The starting design is an 80-residue minibinder aimed at a bacterial NTF2 fold immunity protein domain-containing protein. It lays its first strand along a strand of the target and rests its second and third helices on the neighboring surface. Every structure and binding verdict here comes from computation, with no experiment behind it.

The target: MNESIETVLNSFLMEMYKWEDNANKHIDAGTDIPNEILKQTLKEIYDKYLTDKPRKMGKLECMTVNYPPTFNPNNEKIVEIEEKGSSITVKSDVLYAGMEAQRLYKFKKQAGLWKLDNVKEFDSYDGKWYSIHI

The starting binder: SRPDSAFVVASGKRYTPREAAEMVRSLRERVGLRADDGDFTFPPESEWDPEYVEAARDLLAILLNLTREQRRELFELADQ

A model of the two together, with the target as the first chain:
């Protein structure tokens, strides 16, 4: 409740990183994690950090484990925070799979907590912002 | 570090970028996948060739979890 938006975002990024990195390590070692376990642990992260809204065909319904991991707090640097009414937008500079990118994290307050509502990534090819699958 | 990028889907199957690109190429023909310039659209699953349903579900999950730039790169690889 009194955590900064930077702390909330970095905690989310760390939990997502751990989730995906752990799955990748098991795959590399030849010791699979059952799908129901991966989905349940992802749902626990989402219940804690994301807004409570339907996410049709979101990551919980169409799950992958990507390499490199989609989110990594060591590969992102917060460069701007903007508060507009009841929401906060956090812009980060990110290095993902060797490519420089920018992300926008939009947070809304639910039950006194800042919850992540959506994430967008800038496509430098056409100059537009697009939603990242969550 | 890993020598190659990979995608692991909910079924536990692993795909390299080259394998995913071959799936894009094949599924454009077999299930009517439209995949161009980072955008993609699958027709309703009921219209898919039954032989390719599992592959189409796996590719759908992969594409949803890629960024638009990553999809563009994948579709370019598929066009080679």
């Amino acid at each position: 409740m009194n955590e900064s938006i930077e702390t909330v975002l970095n905690s989310f990024l760390m939990e997502m990183y751990k989730w995906e990195d752990n799955a990748n390590k098991h795959i590399d070692a030849g010791t699979d994690i059952p799908n129901e376990i991966l989905k349940q642990t992802l749902k626990e992260i989402y219940d804690k950090y994301l807004t409570d809204k339907p996410r049709k065909m979101g990551k919980l319904e169409c799950m992958t484990v990507n390499y490199p991991p989609t989110f990594n707090p060591n590969n992102e640097k917060i460069v701007e925070i903007e508060e507009k009414g009841s929401s906060i937008t956090v812009k980060s500079d990110v290095l993902y799979a060797g490519m420089e990118a920018q992300r926008l994290y939009k947070f809304k307050k639910q039950a006194g907590l800042w919850k992540l509502d959506n994430v967008k990534e800038f496509d430098s090819y056409d100059g537009k912002w697009y939603s990242i699958h969550i | 570090s890993r020598p190659d990028s990979a995608f692991v889907v909910a079924s536990g199957k692993r795909y390299t970028p080259r394998e995913a690109a071959e799936m894009v190429r094949s599924l454009r023909e077999r299930v009517g996948l439209r995949a161009d310039d980072g955008d993609f659209t699958f027709p309703p699953e009921s219209e898919w060739d039954p032989e390719y349903v599992e592959a189409a579900r796996d590719l759908l999950a992969i594409l949803l979890n890629l960024t638009r730039e990553q999809r563009r790169e994948l579709f370019e690889l598929a066009d080679q």

Binder V8 and A10 pair their backbones with target V65 and M63. On the binder's second helix, L60 and L64 lie against target M57, C62 and H133. On the third, R68 and R72 form salt bridges in an acidic patch around target D123. Each mutation is made on the best design so far, called the template.

## V9F in the loop

Binder V9, just past the first strand, only grazes target M63 and T64. Does V9F improve or worsen predicted binding?

It worsens it, so the template stays. The design has no reliable pose from which to read new contacts. The ring may be too bulky for this loop, but that is a guess.

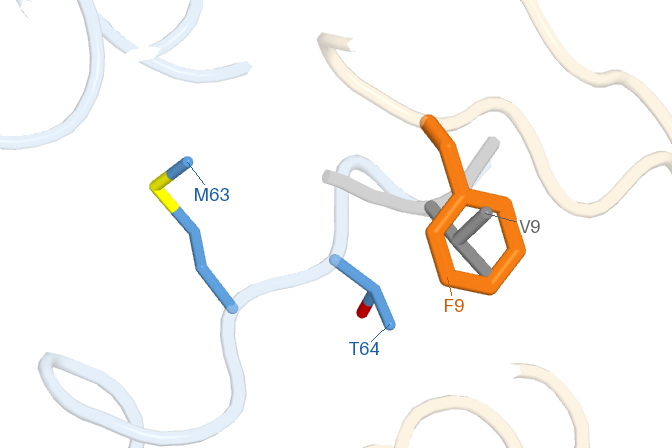
V9F laid onto the earlier design's pose, with the old side chain in gray, the new one in orange, and target M63 and T64 in blue. Each close-up shows one of several predicted models, with close polar atoms joined by dashes; some don't hold up in repeat predictions, and the text doesn't count them.

## N65S on the second helix

Binder N65 hydrogen-bonds with target K59, C62, T64, N66 and H133. Is predicted binding lower or higher after N65S?

Much higher, and this design becomes the template. Serine sits against target T64 and hydrogen-bonds to N66. Although most of the old network is gone, a smaller polar group may let the helix settle more comfortably against the target strand.

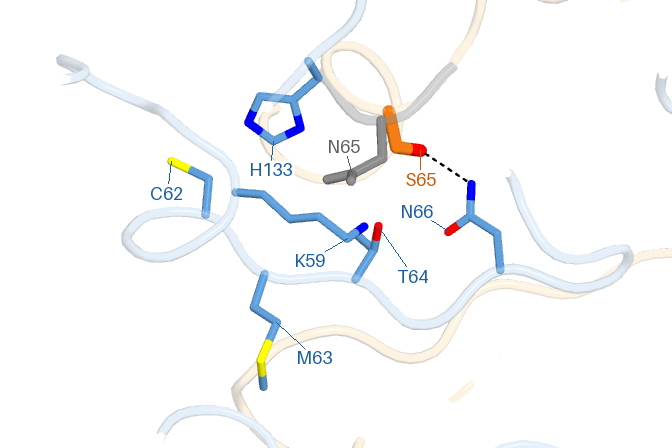
N65S among target K59, C62, M63, T64, N66 and H133.

## F7Y on the first strand

Binder F7 rests on target N66, and F7Y adds a hydroxyl to its ring. Is that expected to help, hurt or be neutral?

It hurts the prediction badly, so F7 stays. Tyrosine only skims target V65 and N66, and new polar contacts elsewhere do not compensate. The hydroxyl may be hard to accommodate where the plain ring fits.

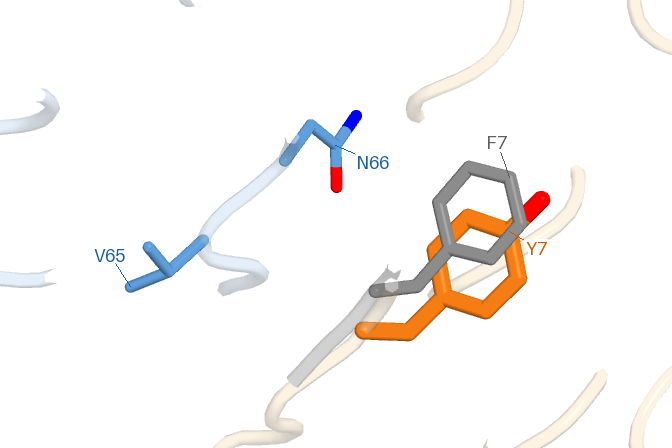
F7Y beside target V65 and N66.

## L64S on the second helix

Binder L64 nestles against target C62 and H133. If we need predicted binding at least as good as the template's, does L64S clear that bar?

No, it falls short. Serine touches target M57 instead. It is probably too small and polar to replace leucine's hydrophobic packing.

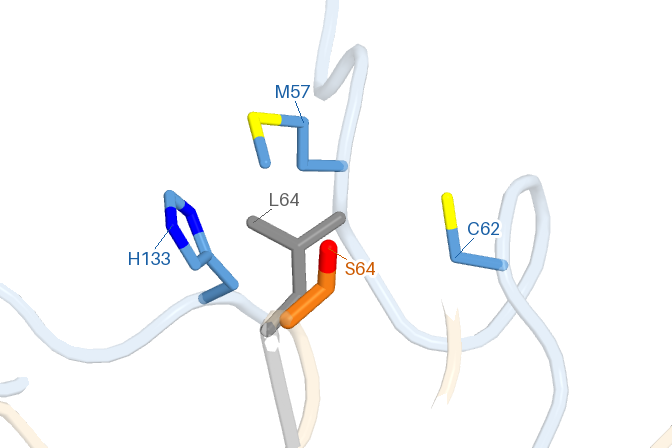
L64S with target M57, C62 and H133.

## D4L on the first strand

Binder D4 makes only glancing contact with target Y67. Does D4L improve or worsen modelled binding?

It worsens it, and D4 stays. Leucine leans on target P68, and binder S5 gains a backbone hydrogen bond to target Y67. These look like gains, so the contacts do not explain the result.

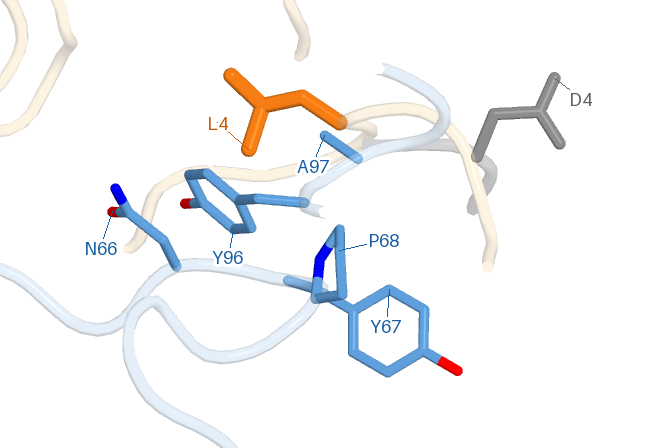
D4L near target N66, Y67, P68, Y96 and A97, with the old binder laid onto the new pose.

## R68D on the third helix

Binder R68 forms salt bridges with target D123 and D126 and lies against Y130. Is computed binding lower or higher after R68D?

Far lower, and the design cannot be placed on the target with confidence. The likely reason is that aspartate gives up the salt bridges and brings a negative charge to an already acidic patch.

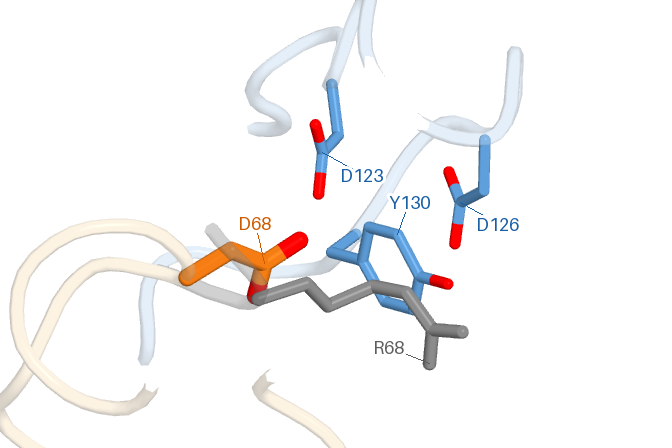
R68D with target D123, D126 and Y130.

## I62A on the second helix

Binder I62 just brushes target T64. How would you rate I62A for predicted binding: helpful, harmful or neutral?

Very harmful. Alanine still brushes target T64, but binder L64 loses its contact with target C62. Isoleucine may support the binder's own fold and so position the helix, which would make it important despite touching so little of the target.

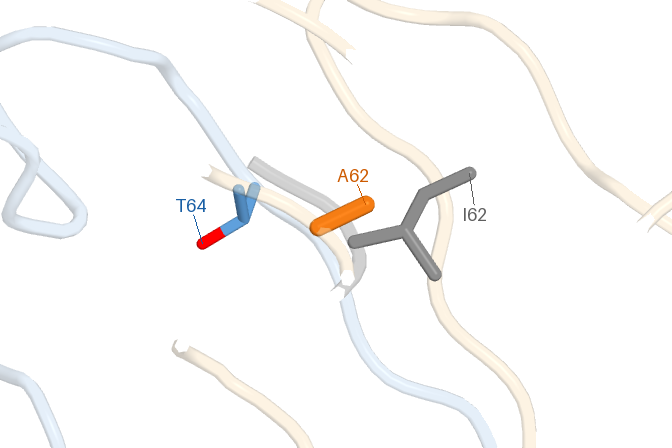
I62A next to target T64.

## A6I on the first strand

Binder A6 meets target Y67 through a backbone hydrogen bond. Is A6I predicted to bind at least as well as the template?

Yes, and far better. It becomes the template, carrying both N65S and A6I. Isoleucine lies across target T64 and N66, and the pose shifts so that binder D4 pairs with the backbone of target Y67. A larger hydrophobic side chain may seat the strand better, though the gain cannot be assigned to any single contact.

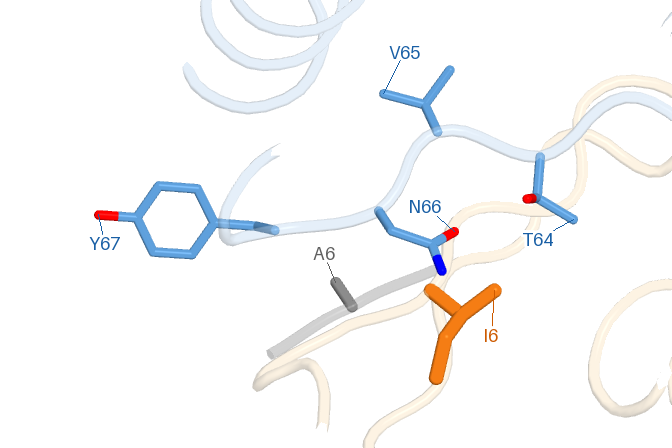
A6I along target T64, V65, N66 and Y67.

## P3V near the N-terminus

Binder P3 lightly touches target N66, Y67, P68 and Y96. Does P3V improve or worsen predicted binding?

Neither; it looks neutral, and the template keeps proline. Valine is similarly loose against target N66, Y67 and P68, suggesting that this side chain contributes little. Binder S1 also loses contact with target M99, at no apparent cost.

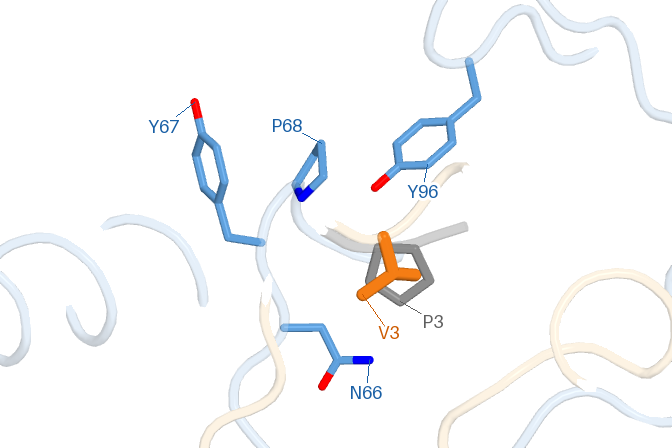
P3V near target N66, Y67, P68 and Y96.

## V9I in the loop

In the current template, binder V9 is tucked among target N35, L38, M63 and T64, and its backbone hydrogen-bonds to N35 and M63. Is expected binding lower or higher after V9I?

It is essentially the same, so valine stays. Isoleucine keeps those backbone bonds and fits against target N35, M63 and V65. The site seems to accept either branched hydrophobic side chain.

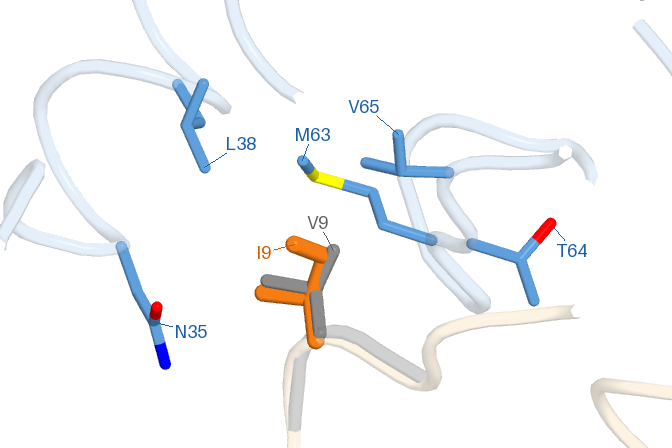
V9I among target N35, L38, M63, T64 and V65.

## I6W on the first strand

Binder I6 covers target T64 and N66. Is I6W predicted to help, hurt or be neutral?

Neutral, and isoleucine stays. The pose shifts again, leaving tryptophan only grazing target Y67 and P68 while binder F7 takes over backbone pairing with target Y67. The strand apparently has more than one workable alignment, so isoleucine's particular contacts look replaceable.

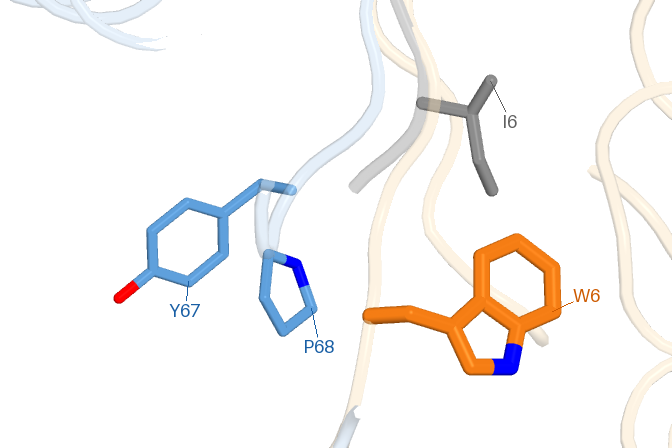
I6W near target Y67 and P68, with the old binder laid onto the new pose.

## E69N on the third helix

Binder E69 hydrogen-bonds to target S124 and rests on Y125, but sits near the like charge of target D123. Does E69N at least equal the template in predicted binding?

Yes, it matches the template without replacing it. Asparagine hydrogen-bonds to the backbone of target F122. Relief from charge repulsion may roughly offset the lost contacts.

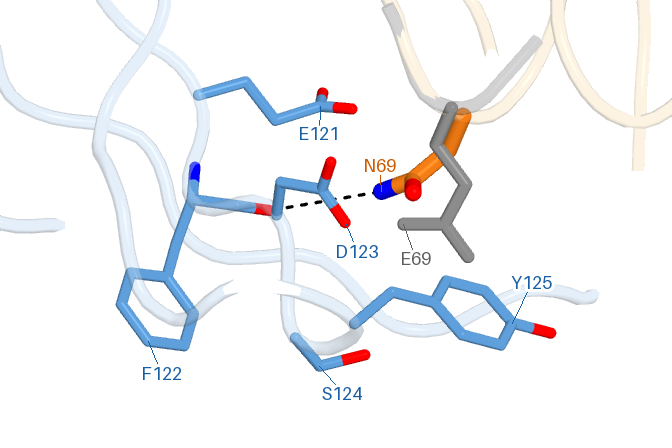
E69N beside target E121, F122, D123, S124 and Y125.

## R68Y on the third helix

Binder R68 still bridges to target D123 and D126, and now hydrogen-bonds to target Y130 as well as lying against it. Does R68Y improve or worsen computed binding?

It worsens it greatly. Tyrosine keeps contact with target Y130 but cannot form salt bridges. Together with R68D, this suggests that the patch needs a positive charge, and that avoiding a negative one is not enough.

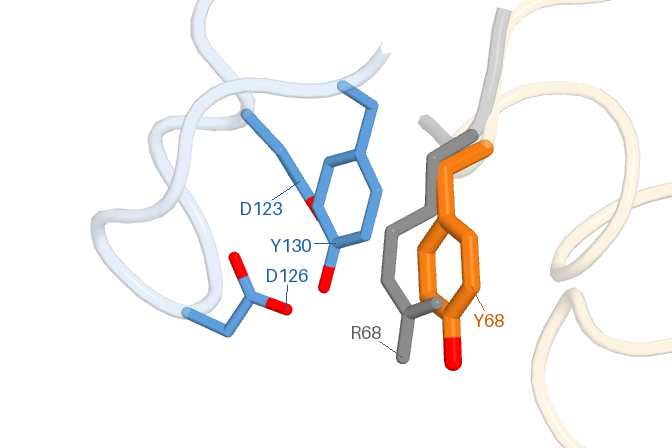
R68Y with target D123, D126 and Y130.

## S1V at the N-terminus

Binder S1 sits against target M99. Is predicted binding lower or higher after S1V?

Much lower. Valine finds no consistent partner, binder D4 lets go of target Y67, and binder R68 loses its hydrogen bond to target Y130. The M99 and Y67 contacts also vanish in neutral designs, so the size of this drop is largely unexplained.

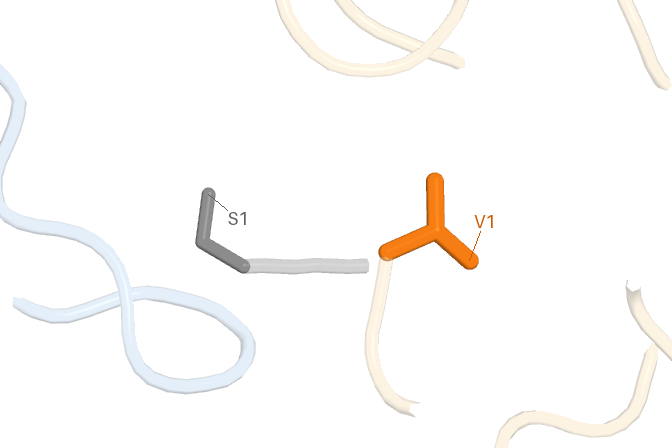
S1V, with the old binder laid onto the new pose.

## E69Q on the third helix

E69Q removes the charge from binder E69, which touches target S124 and Y125 close to D123. Would you expect it to help, hurt or be neutral?

The prediction is neutral, and E69 stays. Glutamine makes only faint contact with target D123 and S124. As with asparagine, losing both repulsion and useful contacts may be an even trade.

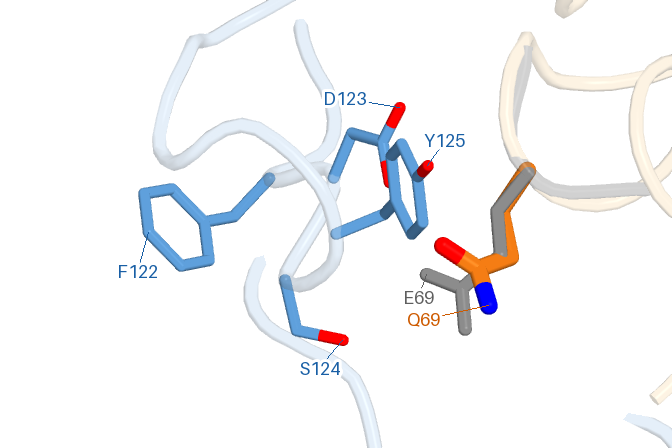
E69Q beside target F122, D123, S124 and Y125.

## V9T in the loop

V9T swaps a methyl for a hydroxyl where binder V9 meets target N35, L38, M63 and T64. Does it reach the template's level of predicted binding?

No, it falls far short. Threonine only skims target M63 and T64, and the backbone bonds at this position disappear. Since it is shaped much like valine, polarity is the likely problem. With V9I and V9F, this points to a site that prefers a modest hydrophobic side chain.

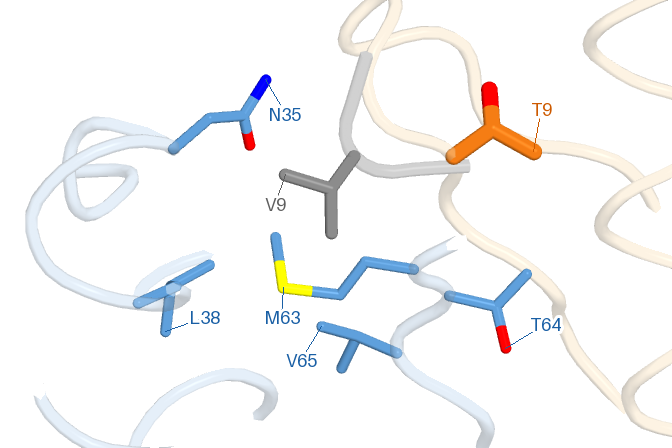
V9T among target N35, L38, M63, T64 and V65.

## What this target wants

The best design carries N65S and A6I. It is predicted to bind far better than the start, and its interface is modelled with confidence.

Its sequence: SRPDSIFVVASGKRYTPREAAEMVRSLRERVGLRADDGDFTFPPESEWDPEYVEAARDLLAILLSLTREQRRELFELADQ

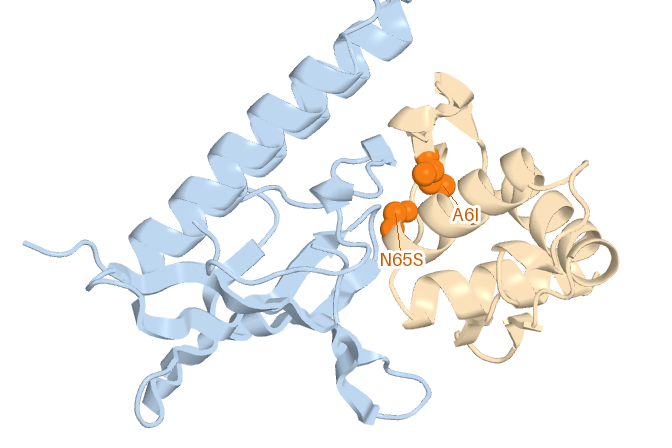
The whole final complex, with the target in pale blue, the binder in pale orange and the side chains changed by A6I and N65S as orange spheres.

The predictions favor a binder whose first strand and following loop pair with the target backbone from M63 to Y67. Along that stretch, they prefer a hydrophobic residue larger than alanine at binder position 6, phenylalanine over tyrosine at 7, and valine or isoleucine at 9, where threonine and phenylalanine both fare worse.

On the binder's second helix, they favor a small serine over asparagine at 65, facing target T64 and N66, and leucine at 64 to cover target M57, C62 and H133. On the third, they favor arginine at 68 for target D123 and D126. Binder L60 and R72 also make contact, but neither is varied here.

Binder positions 3 and 69 tolerate the mutations tried. The predictions argue against removing the positive charge at 68, making 64 small and polar, or adding hydrophobic bulk through S1V or D4L. They also argue against trimming binder I62 to alanine, however little of the target it touches.